Nanobody substitutions against a DinB-like protein

The target is a DinB-like domain-containing protein from Eubacteriales, and the sequence used may cover only one of its domains.

Target sequence: MTKEEKISLLQQFELLSHDFDYVLELSDELILYRPLEDAWSIKEQIIHCMEVDIANFHRYRKAIAQPDTPVLSFDQIWTRNLDYQLSDLKMSMELMKLVRSYMVNHLKTIIDSDWTKYAYIHDKKGKVNLEEALNQYIEHVDFHKKLIDRNIELFKSAFPK

Starting nanobody (VHH, 125 residues): EVQLVESGGGLVEAGGSLRLSCVASGLDFGLYEMAWFRQVPGQEREFVSHIGASRGITYYADSVKGRFTISRDNAKNAMYLQMNELKPDDTAVYYCAAREFSFDNERDPKNYSFWGQGTQVTVSS

The two are predicted to dock like this:
Amino acid sequence: MTKEEKISLLQQFELLSHDFDYVLELSDELILYRPLEDAWSIKEQIIHCMEVDIANFHRYRKAIAQPDTPVLSFDQIWTRNLDYQLSDLKMSMELMKLVRSYMVNHLKTIIDSDWTKYAYIHDKKGKVNLEEALNQYIEHVDFHKKLIDRNIELFKSAFPK
Amino acid sequence: EVQLVESGGGLVEAGGSLRLSCVASGLDFGLYEMAWFRQVPGQEREFVSHIGASRGITYYADSVKGRFTISRDNAKNAMYLQMNELKPDDTAVYYCAAREFSFDNERDPKNYSFWGQGTQVTVSS
Repeated sequence: MTKEEKISLLQQFELLSHDFDYVLELSDELILYRPLEDAWSIKEQIIHCMEVDIANFHRYRKAIAQPDTPVLSFDQIWTRNLDYQLSDLKMSMELMKLVRSYMVNHLKTIIDSDWTKYAYIHDKKGKVNLEEALNQYIEHVDFHKKLIDRNIELFKSAFPK
Repeated sequence: EVQLVESGGGLVEAGGSLRLSCVASGLDFGLYEMAWFRQVPGQEREFVSHIGASRGITYYADSVKGRFTISRDNAKNAMYLQMNELKPDDTAVYYCAAREFSFDNERDPKNYSFWGQGTQVTVSS
């Protein structure tokens, strides 16, 4: 990536920190609604994004501090085993904001370095450099944003009023 | 039911171009990452290219970089592969594949949930 592309990417991360703020204005019934027995609610989607943020925070720092070392995949079973439906949604969103803000602030200090030199070895994907890791993370957040939109539409369909 | 339908294959001389299309139905296309794989009889499916669902981030096999371009049009539920500077070694059946977002290796055909029936590309020397 060019310096300009890196700056644009970091600005996107700052904007993404606010993408879920509107959910706090939605009803509890909607936020907790699971469209299917094995599907996630909006709340579970957001808390899953927070847990992935924490995992990615460690991985990106490891890619810089101890390059080319192994990391494990994040298992989606955490949603049920940690019971995200009982977690504090607002606190989870504030944690996401702090983690992303810290990461953006840190990465600005190394904006001129070659980010392709910082990498980790993911147990499923293989070698992932910092540029690839950050792009995949944005795609992951965008995916869950679309799933939240789908939950809203499914709720409206199931409870038309 | 999910269906992926490829088109645009055919016979072309070396150095020529083809554009493949894949039209999806029965899925929420914007949630799906899309890929092209190819297969020569008696060989395993080979990764060609991958495109992400929202940001349009692309991956290519080294053998096609700079010659092939993957793209998508979410409004049309369609993915495309522009193939330029075609070589006889590009001769294969080309398959469209789809998966929801995953951290799994995008180059492994086992990590894709839906497949088209394929379109034949033949490059003559």

The site is mostly helical, taking in target Q12, L16 and a stretch from E132 to R150, with H122, K124 and K125 in a nearby loop. Both chains are numbered sequentially, with no antibody scheme. Structures and outcomes alike are computed, so each verdict reflects how a model rates the interface rather than a measurement. Each mutant is made from and compared with the best design so far, the incumbent.

The first mutant is Y59D+N105R. Binder Y59 in CDR2 only grazes target E132 and Q136, as N105 in CDR3 does target K124 and K125. The mutant is predicted to bind far worse. It has no reliable pose. Each new charge may be repelled by like charges on the target, but the two effects cannot be separated.

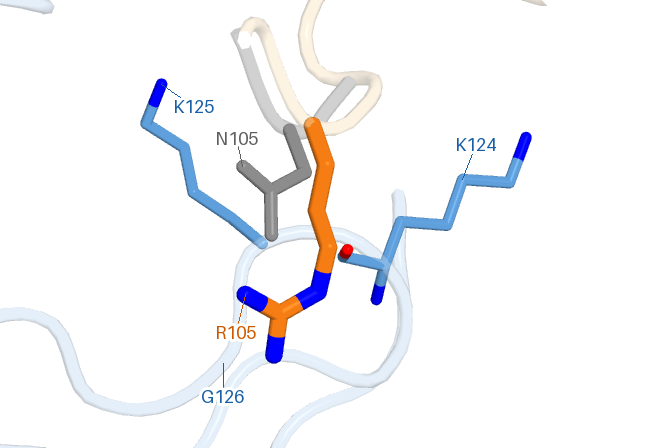
N105R beside target K124, K125 and G126, with the old side chain gray, the new one orange and target residues blue. Each close-up shows one of several predicted models, with close polar atoms joined by dashes; only those that persist from model to model count as bonds in the text.

G52P+S54K alters CDR2, where G52 brushes target E139, and S54 hydrogen bonds to target E139 and D142. Predicted affinity is much lower, and the model cannot place the binder with confidence. Proline may distort the loop, or lysine may be too long for the serine's position.

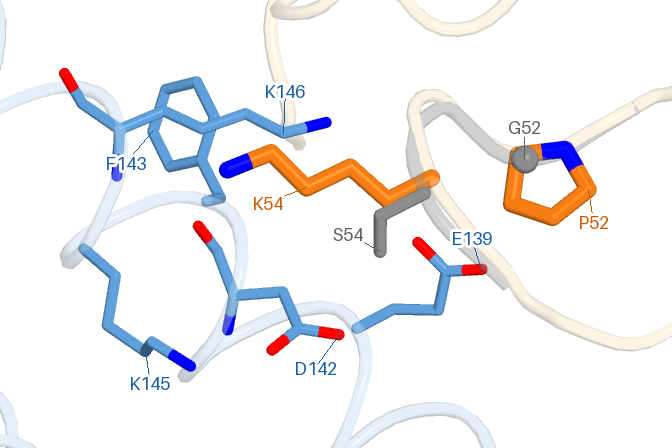
G52P+S54K laid onto the incumbent's pose, near target E139, D142, F143, K145 and K146.

G52N changes only the glycine next to target E139. This mutant scores far below the incumbent. No dependable pose emerges, and the glycine's faint contact does not explain the loss.

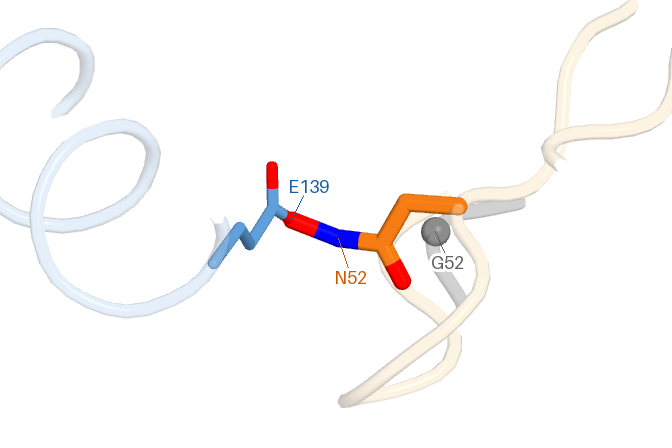
G52N beside target E139.

L31E replaces a CDR1 leucine that rests against target F143, K146 and L147. The substitution is predicted to diminish binding sharply, leaving the pose uncertain. The patch probably needs a nonpolar partner, since burying a carboxylate is costly even with a lysine nearby.

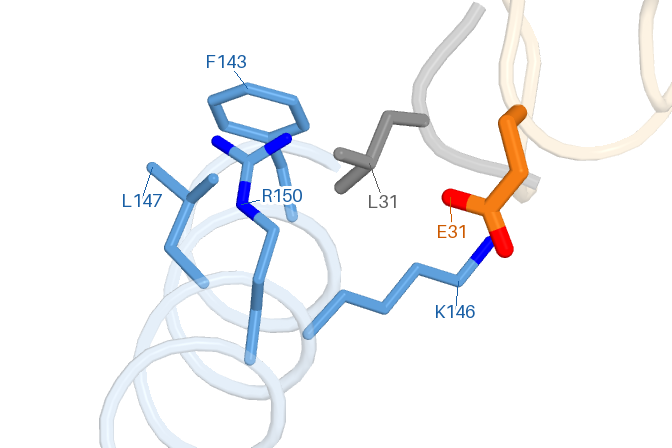
L31E with target F143, K146, L147 and R150.

R55H changes a CDR2 arginine that forms a salt bridge with target D142, hydrogen bonds to Q12 and lies along I138 and E139. The mutant is predicted to bind much worse and finds no convincing pose. Histidine, shorter and mostly neutral, likely cannot supply the same reach or charge.

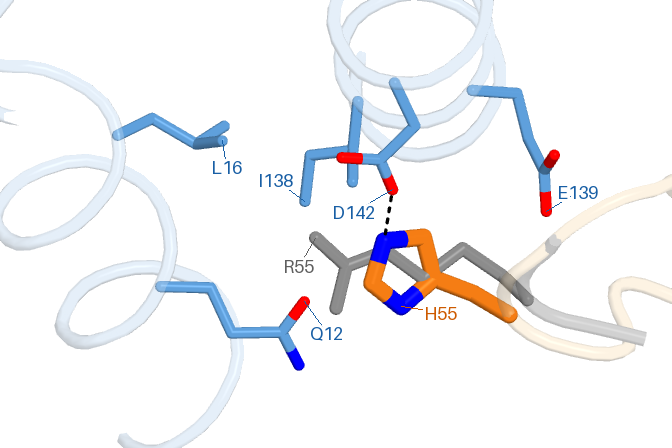
R55H with target Q12, L16, I138, E139 and D142.

E106P replaces the CDR3 glutamate that makes a salt bridge with target K125. Predicted affinity is far lower, with no trustworthy placement. Proline removes the charge and restricts the backbone, and either could be responsible.

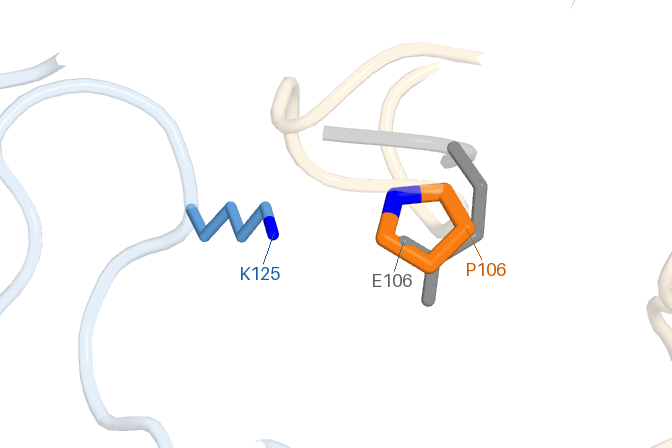
E106P beside target K125.

D104L changes a CDR3 aspartate in marginal contact with target K124 and K125. The mutant is predicted to bind better and replaces the starting design as the incumbent. L104 packs against target K124, plausibly using the nonpolar stem of the lysine side chain.

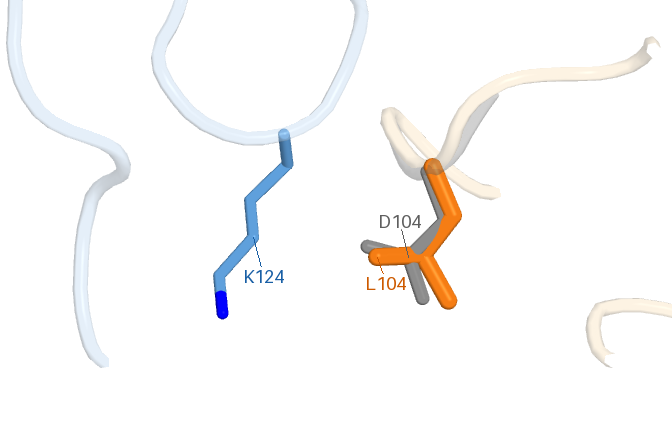
D104L beside target K124.

In G30L+F101D, the CDR1 glycine has a backbone hydrogen bond to target K146, and the CDR3 phenylalanine sits against target E139, H140 and F143. The pair scores far below the incumbent, and its pose is unresolved. Swapping a ring for an acid near E139 could cost packing and add repulsion, though G30L may also contribute.

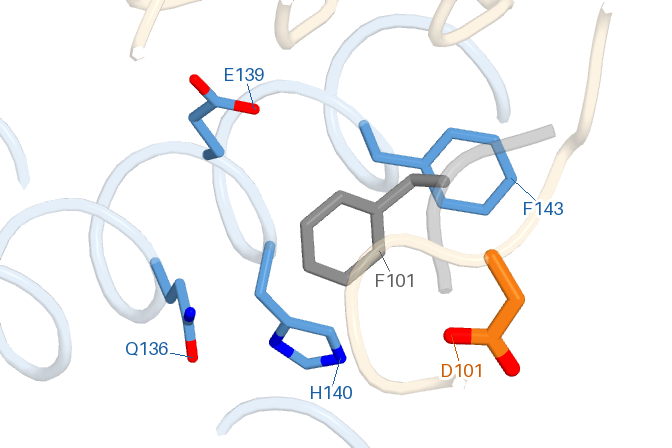
F101D laid onto the incumbent's pose, with target Q136, E139, H140 and F143.

S54A+F103Y changes the serine that hydrogen bonds to target D142 and a CDR3 ring that leans on target H140. Together they are predicted to diminish binding. A54 still touches D142 and bonds to target E139 through its backbone, but the D142 hydrogen bond is gone. Y103 packs against target H122 instead of H140, and binder R99 comes near the like charge of target K125. Either substitution could account for the drop.

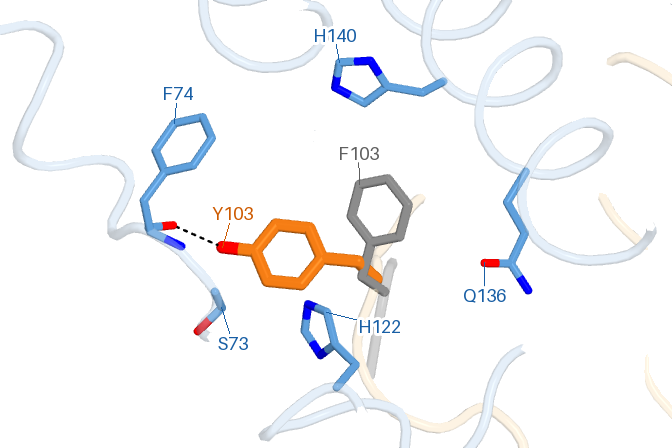
F103Y with target S73, F74, H122, Q136 and H140.

G52Y+I57S replaces the glycine by target E139 and a CDR2 isoleucine that contacts target N135. Predicted affinity is higher, and both substitutions join D104L in the incumbent. Y52 lies against target Q136 and E139, while S57 keeps the N135 contact. Binder S54 gains a backbone hydrogen bond to E139, and binder E33 is no longer close to that acid, although binder R55 now nears target K145. Added tyrosine packing is a plausible cause, but neither substitution is tested alone.

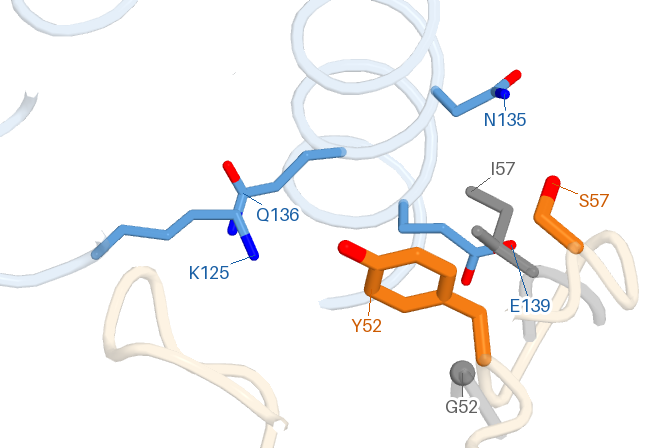
G52Y+I57S with target K125, N135, Q136 and E139.

T58A changes a CDR2 threonine with no persistent target contact. The mutant scores above the incumbent, so A58 is carried forward. Alanine makes no lasting contact either, so the contacts leave the gain unexplained.

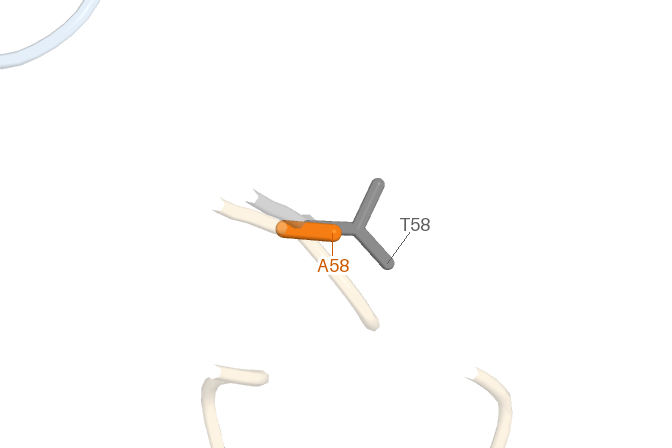
T58A, with no target residue close enough to be drawn.

E106D shortens the acid paired with target K125. Predicted binding is about the same, and the incumbent keeps E106. The salt bridge survives, binder Y59 gains a hydrogen bond to target N135, and binder R99 approaches K125. Taken with E106P, this suggests that an acid of either length suits the position.

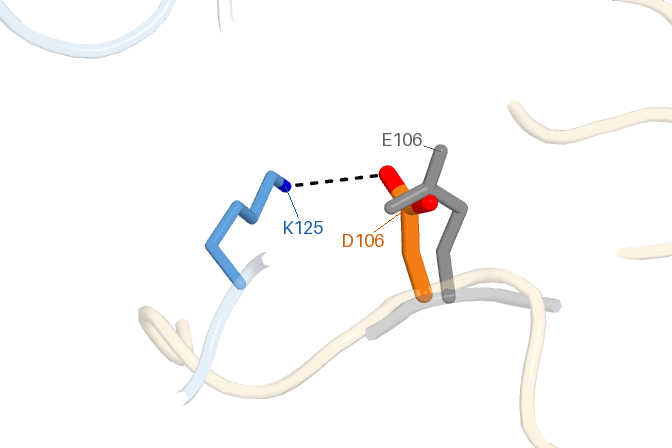
E106D beside target K125.

F101L+F103L replaces two rings that both contact target Q136 and H140 in the incumbent, with F101 also reaching E139 and F143. The mutant is predicted to bind far worse. L101 retains only H140 and F143, L103 merely skims the target, and binder R99 sits near target K125. Leucine apparently cannot match the broad, flat surface of phenylalanine at one or both positions.

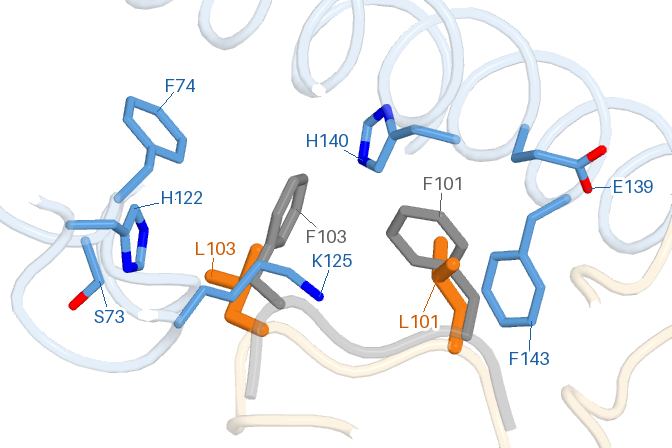
F101L+F103L with target S73, F74, H122, K125, E139, H140 and F143.

F101Y adds a hydroxyl to the ring lying against target Q136, E139, H140 and F143. Predicted affinity is lower. Y101 hydrogen bonds to the Q136 backbone and keeps its other packing, but binder F103 loses its contacts with Q136 and H140, and binder R99 again nears target K125. The hydroxyl seems to win its bond at the expense of the neighboring ring.

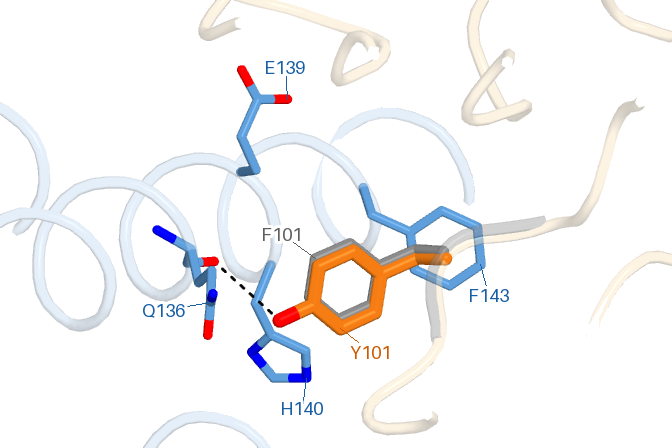
F101Y with target Q136, E139, H140 and F143.

Y52R replaces the tyrosine resting on target E139. This mutant scores far below the incumbent. R52 forms a salt bridge with E139 and binder S57 hydrogen bonds to it, but binder S54 and R55 lose their backbone hydrogen bonds to the same residue. The new partners probably draw E139 away from a more valuable arrangement with the CDR2 backbone.

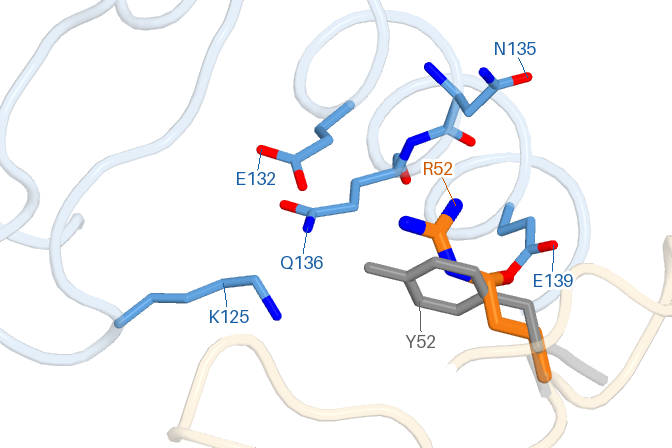
Y52R with target K125, E132, N135, Q136 and E139.

The best design overall is G52Y+I57S+T58A+D104L. It has a confidently modelled interface and is predicted to bind far better than the starting nanobody.

Final sequence: EVQLVESGGGLVEAGGSLRLSCVASGLDFGLYEMAWFRQVPGQEREFVSHIYASRGSAYYADSVKGRFTISRDNAKNAMYLQMNELKPDDTAVYYCAAREFSFLNERDPKNYSFWGQGTQVTVSS

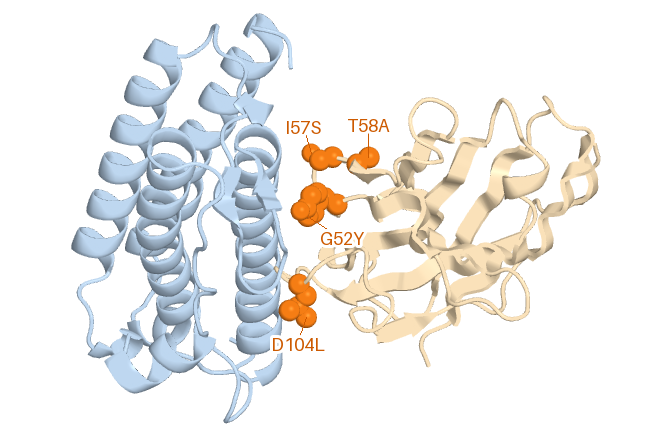
The final complex, with the target pale blue, the binder pale orange and side chains that differ from the start as orange spheres.

The predictions favor a binder whose CDR2 holds target E139 through backbone hydrogen bonds and meets target D142 with a small hydrogen-bonding residue at 54 and arginine at 55. Tyrosine at 52 together with serine at 57 suits this loop, as does alanine at 58. The target surface around H140, F143 and L147 prefers nonpolar partners, namely leucine at binder position 31 and phenylalanines at 101 and 103. At the target's loop, the predictions favor leucine at binder position 104 against K124 and an acid at 106 opposite K125. They disfavor an acid at 31, asparagine or arginine at 52, histidine at 55, proline at 106, tyrosine at 101 and leucines in place of both rings. More generally, they argue against adding a salt bridge or hydrogen bond that displaces existing backbone bonds or ring packing.